Substitutions in a nanobody against an ISAs1 family transposase

The target is an ISAs1 family transposase from Allofrancisella inopinata.

Target sequence: MSTKATASIFHHFEQVSDPRINRKKRHKLIDIFFMTITAVICGANNWVMIEEFCKSKEEWLNNILDLENGIPSHDTFGRVFAALNTQEFIECFNQWMKDI

Starting nanobody, numbered sequentially along its chain: QVQLVESGGGSVQAGGSLRLSCAASGKNFRLVAVGWFRQAPGKEREGVAALIPMLGLTYYADSVKGRFTVSLDNAKNTVYLQMNSLKPEDTALYYCAAAAQDEDEEPSLELFAYWGQGTQVTVSA

The predicted pose of the binder on its target:
């Protein structure tokens, strides 16, 4: 597994504004991005599959992310992505593509 | 294992169009992210276009935006790059790249684990 790929995701996506102002946050936004991107790269194509992937790989993810509150539910993934500033997320993706 | 083979390259005058194709083959796989990259002699490889359908993400380099279109035909396991209004600076070796779900492979953190051999595009003034 490449440490470079892990660092690249963190580097490019840490700039996105967290839409969850004034709420308890059980998971860091960057960790949610890492889990989502990793799951999609590995074949997940909906939020339920993303949760399932992350649960199946929870030990591996904990070695990278230190997930105190386990794996988010598919509803959490979906709500966070529905509330994101889409342009911020797209711009982070665009910068990632330029560095590949 | 997934193999990618590009085709459709060639020579064209500035202002012309080309359509590149990338055929993916293998056993029990699904394409989940696709991209096109290019490399001119003496230059670093650069991303041209990419598509991650699940996240609604489409990327185009600023230099090709509005001229190039990437698409994926899942029924044919084929990635396309439509290149219109070609310029001499588009001259390069074009590579197809992909992420694929393959039941026999370990998970990968590399967005694009599979790469083709490339097809040459030459645009003359």
């Amino acid at each position: 597994m490449s440490t470079k790929a892990t660092a690249s995701i963190f580097h490019h996506f840490e700039q996105v504004s967290d839409p969850r102002i004034n709420r308890k946050k059980r998971h860091k936004l960057i960790d949610i991005f890492f889990m989502t991107i990793t799951a999609v790269i590995c074949g997940a194509n909906n939020w339920v599959m993303i949760e399932e992937f992350c649960k199946s790989k929870e030990e591996w993810l904990n070695n990278i992310l230190d997930l105190e509150n386990g794996i988010p539910s598919h509803d959490t993934f979906g709500r966070v992505f529905a509330a994101l500033n889409t342009q911020e997320f797209i711009e982070c993706f665009n910068q990632w593509m330029k560095d590949i | 294992q997934v193999q990618l083979v590009e085709s459709g390259g060639g020579s064209v005058q500035a202002g012309g169009s080309l359509r590149l194709s990338c055929a993916a083959s293998g056993k029990n796989f699904r394409l989940v992210a696709v991209g096109w990259f290019r490399q001119a002699p003496g230059k670093e490889r650069e991303g041209v276009a990419a598509l991650i359908p699940m996240l609604g993400l489409t990327y185009y380099a600023d230099s090709v935006k509005g001229r190039f279109t990437v698409s994926l035909d899942n029924a044919k396991n084929t990635v396309y790059l439509q290149m219109n209004s070609l310029k001499p600076e588009d001259t390069a070796l074009y590579y197809c790249a992909a992420a694929a779900q393959d039941e026999d492979e370990e998970p990968s953190l590399e967005l694009f684990a599979y790469w083709g051999q490339g097809t040459q595009v030459t645009v003359s003034a």

All structures and effects described here come from computation, and none has been measured.

What happens with L109I in the binder's CDR3, where leucine rests against the target's M1, F34, T38 and W60? The substitution is predicted to be harmless, and the starting design remains the incumbent. Isoleucine keeps T38 and W60 and trades M1 and F34 for A5, suggesting that this patch accepts either aliphatic shape.

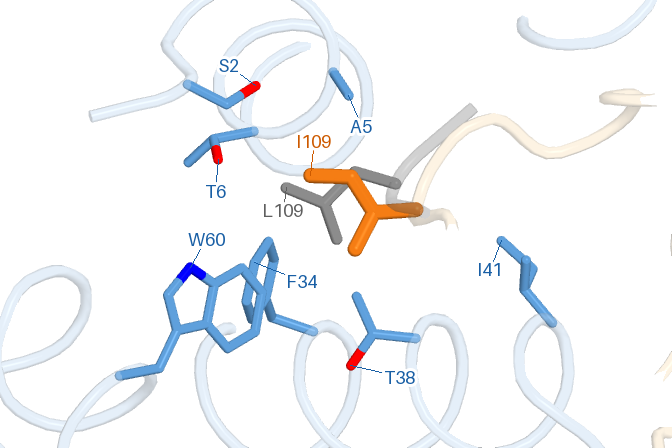
L109I, with the old side chain in gray, the new one in orange, and target residues including F34, T38 and W60 in blue. These views use one predicted model apiece and draw its polar contacts as dashes; the text counts only contacts that most of the models share.

In CDR2, M54 lies against the target's V40, N45, N46 and W47. How does M54F compare? This variant is a better predicted binder and becomes the incumbent. Phenylalanine retains those neighbors and also reaches I50, so its broad, rigid ring probably fills the site more completely than flexible methionine.

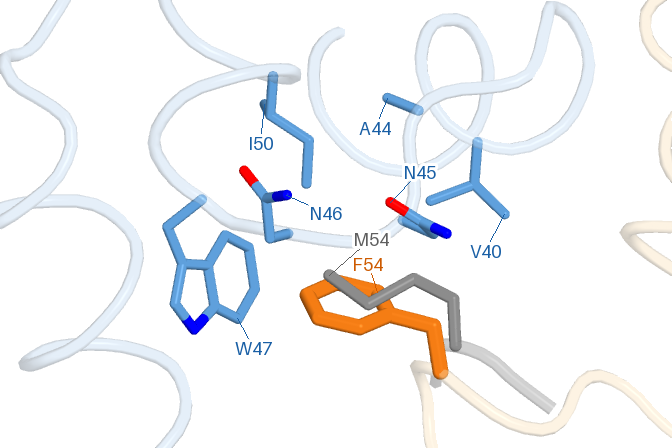
M54F beside the target's V40, N45, N46, W47 and I50.

What does I52N do to CDR2, given that isoleucine contacts the target's F93? It is predicted to be very harmful, and the complex can no longer be modelled with confidence. There are no reliable new contacts to inspect, but a polar amide is plausibly a poor replacement for a hydrocarbon beside an aromatic ring.

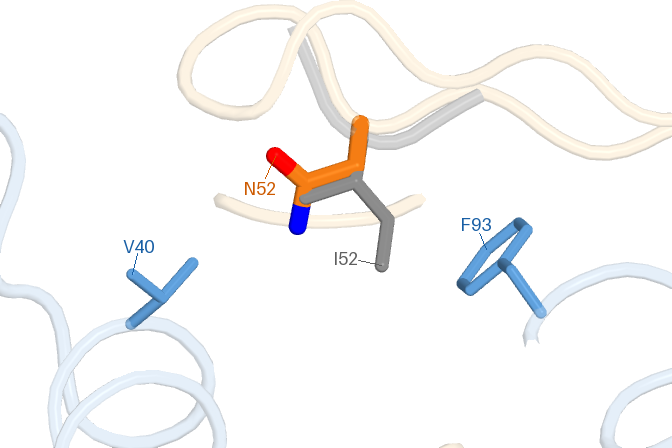
I52N with the target's V40 and F93.

Y59, also in CDR2, lies along a target helix, touching F93, N94, M97 and K98. What follows from Y59I? The variant is a far poorer predicted binder, with no dependable placement on the target. A short, branched side chain likely cannot cover the surface that the ring spans.

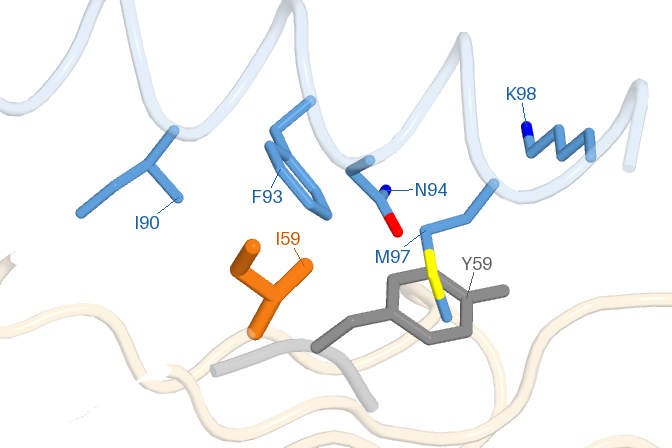
Y59I near the target's F93, N94, M97 and K98.

How does the design respond to L111Y, at a CDR3 leucine that meets the target's I41, W96 and I100? The substitution is predicted to be harmful. Tyrosine keeps I41 and W96 and gains M1 and A5, but leaves I100. Elsewhere, the binder's L55 and A99 gain contacts, while its F37 loses the target's I100, Y59 loses F93, and R30 loses a hydrogen bond to G43. The bulkier ring may be shifting the whole interface.

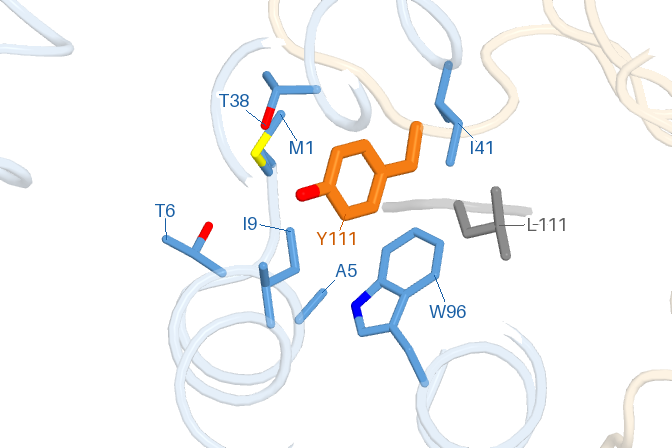
L111Y among the target's M1, A5, I41 and W96.

S108 in CDR3 only grazes the target's I41 and C42. What is the effect of S108P? It is predicted to be harmless, and the incumbent stays. Proline sits more firmly against both residues, but this closer fit brings no evident advantage.

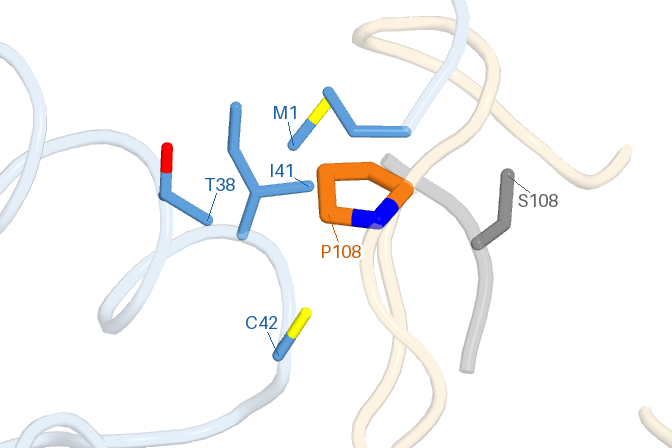
S108P next to the target's I41 and C42.

How does F54L fare, replacing the ring that touches the target's V40, N45, N46, W47 and I50? The result is a poorer predicted binder. Leucine holds only N45, and the binder's Y59 slips off the target's K98. Hydrophobicity alone seems insufficient here without the reach to W47.

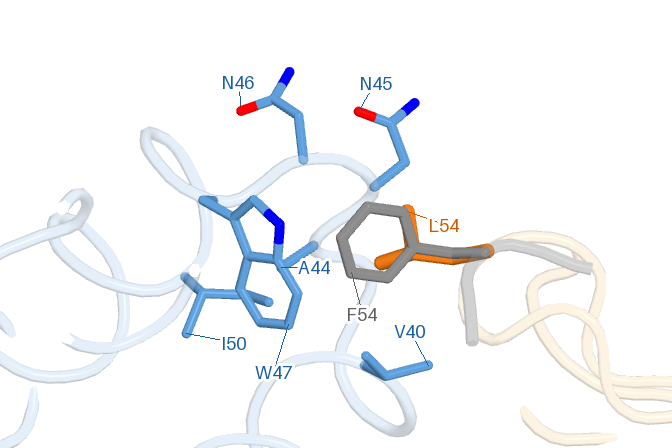
F54L with the target's V40, N45, W47 and I50.

What about Y59V, in place of the tyrosine spanning the target's F93, N94, M97 and K98? It is predicted to be very harmful. Valine touches I90 and F93 but gives up the others, and a new contact between the binder's framework F37 and the target's M97 does not compensate. As with isoleucine, lost coverage is the likely cause.

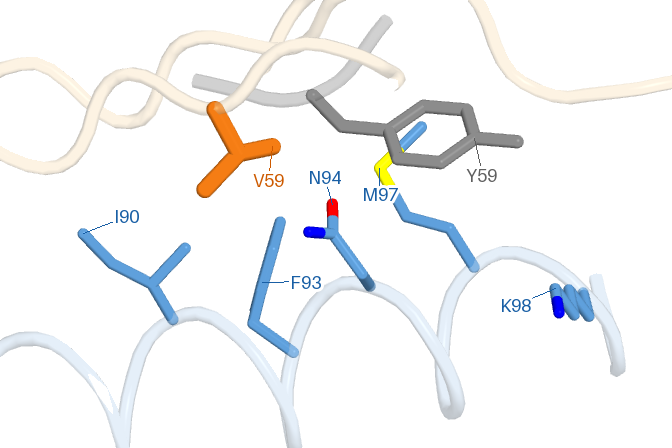
Y59V beside the target's I90, F93, N94, M97 and K98.

In CDR1, V32 sits against the target's I41 and G43. What comes of V32N? The substitution is predicted to be helpful and joins M54F in the incumbent. Asparagine nestles against V40 and G43 and hydrogen-bonds to the backbone of V40, G43 and A44. Here a target helix gives way to a loop, probably exposing backbone groups that an amide can satisfy and valine cannot. CDR3 also engages further: A99 meets the target's I41, E106 meets W60, and the backbone of E103 hydrogen-bonds to K57.

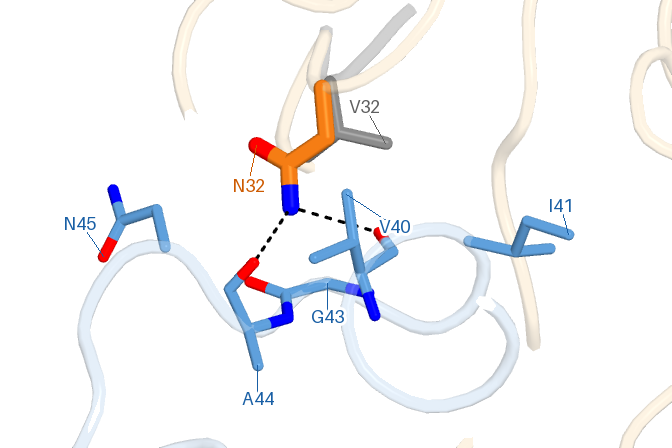
V32N with the target's V40, I41, G43 and A44.

In this incumbent, F54 contacts the target's N45, N46, W47 and I50. What does F54Y change? It gives a far poorer predicted binder. Tyrosine keeps all those neighbors and adds hydrogen bonds to W47, including its backbone, while the binder's L111 picks up the target's M97. The contacts do not explain the loss, although burying the hydroxyl may cost more than its bonds repay.

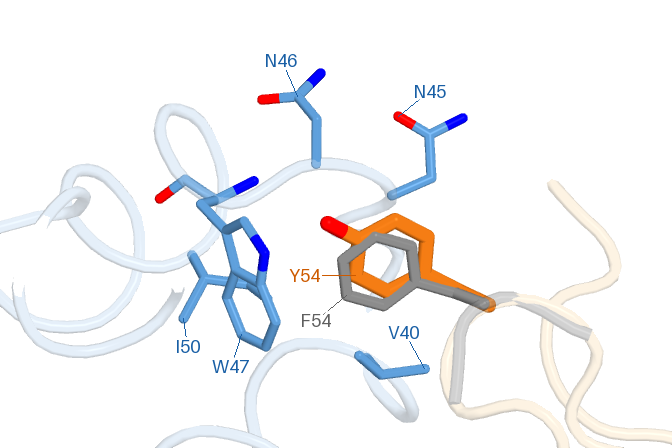
F54Y against the target's N45, N46, W47 and I50.

How does Y59R compare with the tyrosine that covers the target's F93, N94, M97 and K98? It is predicted to be harmful, though less so than isoleucine or valine. Arginine keeps all but K98; elsewhere, the binder's L111 gains the target's M97 and E106 loses W60. Its length may partly stand in for the ring, while its positive charge probably sits badly near lysine.

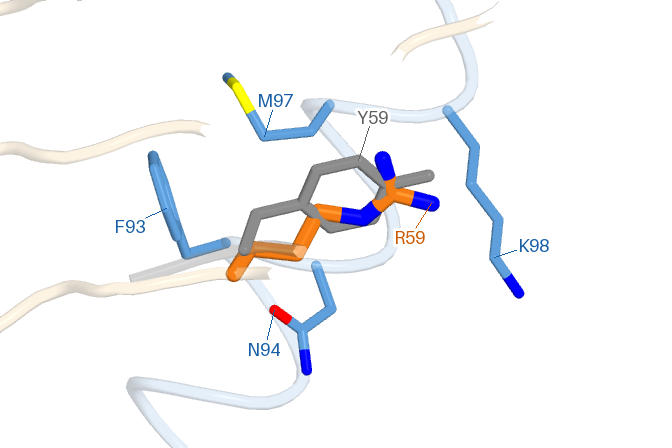
Y59R alongside the target's F93, N94, M97 and K98.

Where does F54V leave the design, when phenylalanine contacts the target's N45, N46, W47 and I50? This variant is a poorer predicted binder. Valine touches only V40 and N45. Like leucine, it misses W47 and I50, and probably leaves the site underfilled.

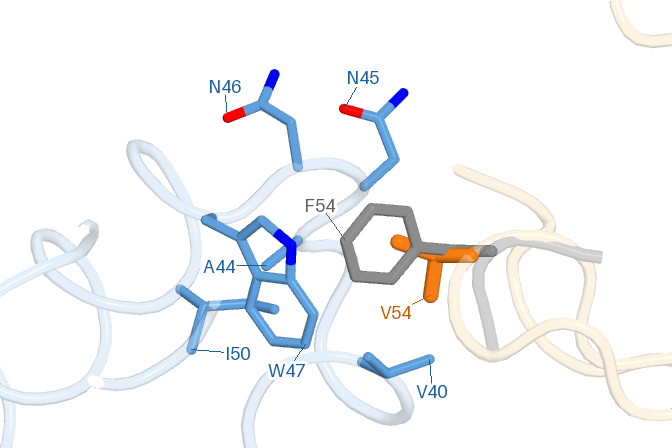
F54V near the target's V40, N45, W47 and I50.

L57 in CDR2 rests on the target's F89, I90 and F93. What is the consequence of L57F? The prediction is that it is harmful. Phenylalanine has the same neighbors, so local contacts offer no explanation. The backbone hydrogen bond from the binder's E103 to the target's K57 disappears, perhaps because the larger ring nudges the nanobody.

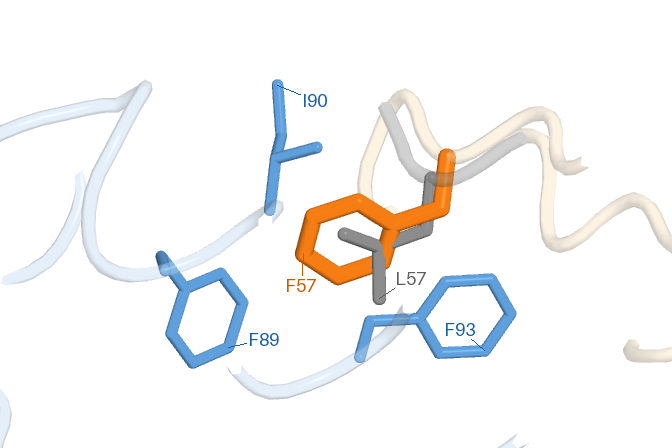
L57F facing the target's F89, I90 and F93.

What happens with R30S in CDR1, where arginine now only brushes the target's G43, N45 and M49? The substitution is predicted to be harmless and is not carried forward. Serine just skims G43, and the binder's E103 loses its bond to the target's K57. The arginine seems dispensable, and losing that bond evidently need not be costly.

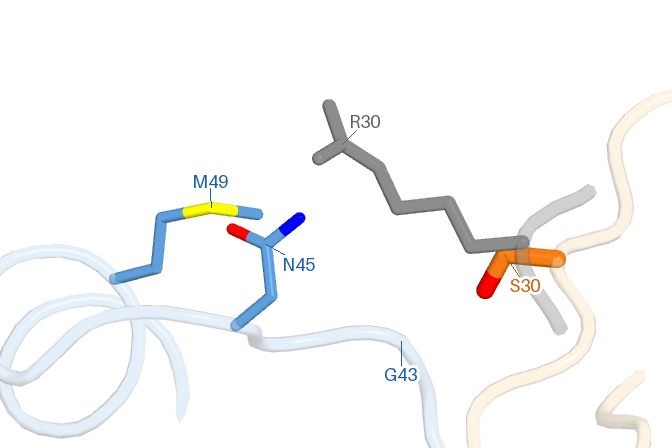
R30S with the target's G43, N45 and M49.

How does Y59F perform at the position touching the target's F93, N94, M97 and K98? It is an equally good predicted binder, so the incumbent keeps tyrosine. Phenylalanine preserves every contact, which implies that the ring matters here and the hydroxyl adds little.

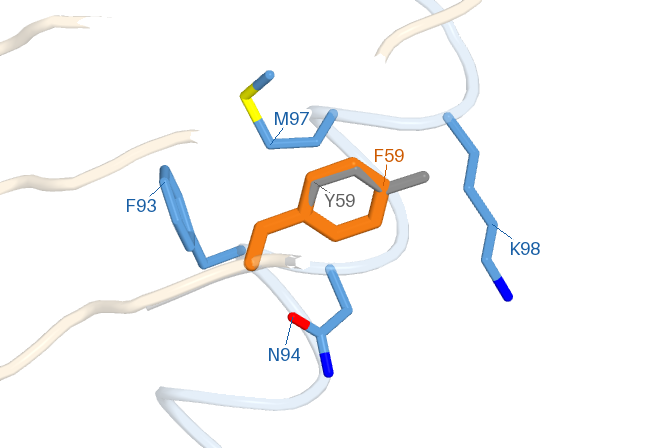
Y59F along the target's F93, N94, M97 and K98.

E110 in CDR3 makes only glancing contact with the target's A5 and I41. What does E110D do? It is predicted to be harmless, leaving the incumbent unchanged. Aspartate still grazes I41, while the binder's neighboring L111 exchanges the target's I100 for M97. Shortening a peripheral side chain while keeping its charge apparently matters little.

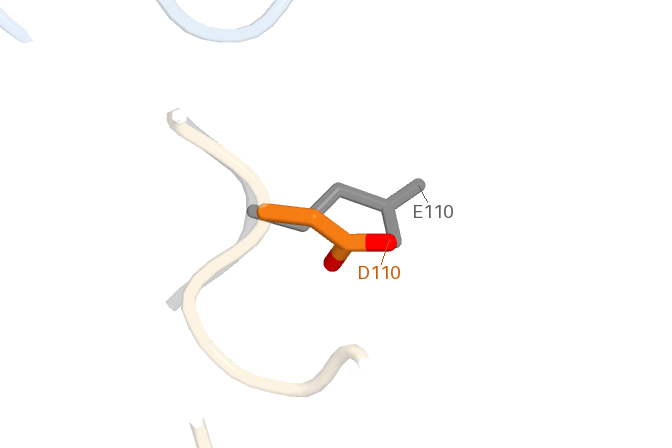
E110D, with no target residue close enough to be drawn.

The best design overall carries V32N and M54F and is a far better predicted binder than the start, with a confidently modelled interface.

Final sequence: QVQLVESGGGSVQAGGSLRLSCAASGKNFRLNAVGWFRQAPGKEREGVAALIPFLGLTYYADSVKGRFTVSLDNAKNTVYLQMNSLKPEDTALYYCAAAAQDEDEEPSLELFAYWGQGTQVTVSA

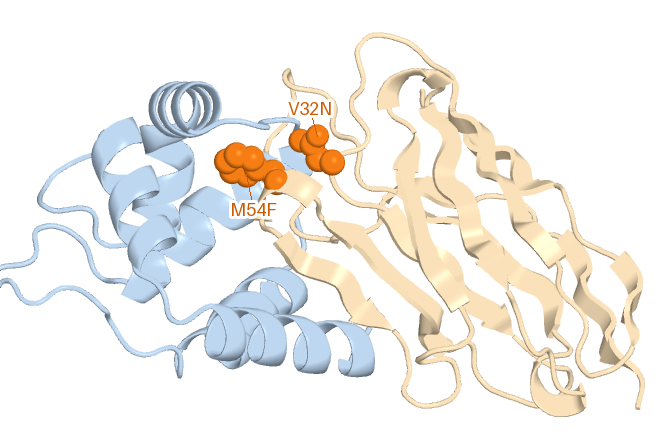
The final complex, with the target in pale blue, the binder in pale orange, and the side chains that differ from the start as orange spheres.

Against this target, the predictions favor close-fitting nonpolar side chains together with a well-placed polar one. At binder position 32, asparagine is preferred to valine, apparently because it pairs with the target's backbone around G43. Position 54 favors phenylalanine against the target's W47 and I50; methionine, leucine and valine do less well, and tyrosine does much worse despite its hydrogen bonds. Position 59 wants an aromatic ring, tyrosine or phenylalanine, along the target helix from F93 to K98. Arginine and especially short, branched residues are best avoided there.

The predictions also favor keeping the binder's aliphatic I52 and L57 by the target's F93, and L111 by I41 and W96. Avoid asparagine at 52 and the larger rings tried at 57 and 111. Binder position 109 accepts leucine or isoleucine against the target's T38 and W60, while positions 30, 108 and 110 tolerate the substitutions tried without predicted gain.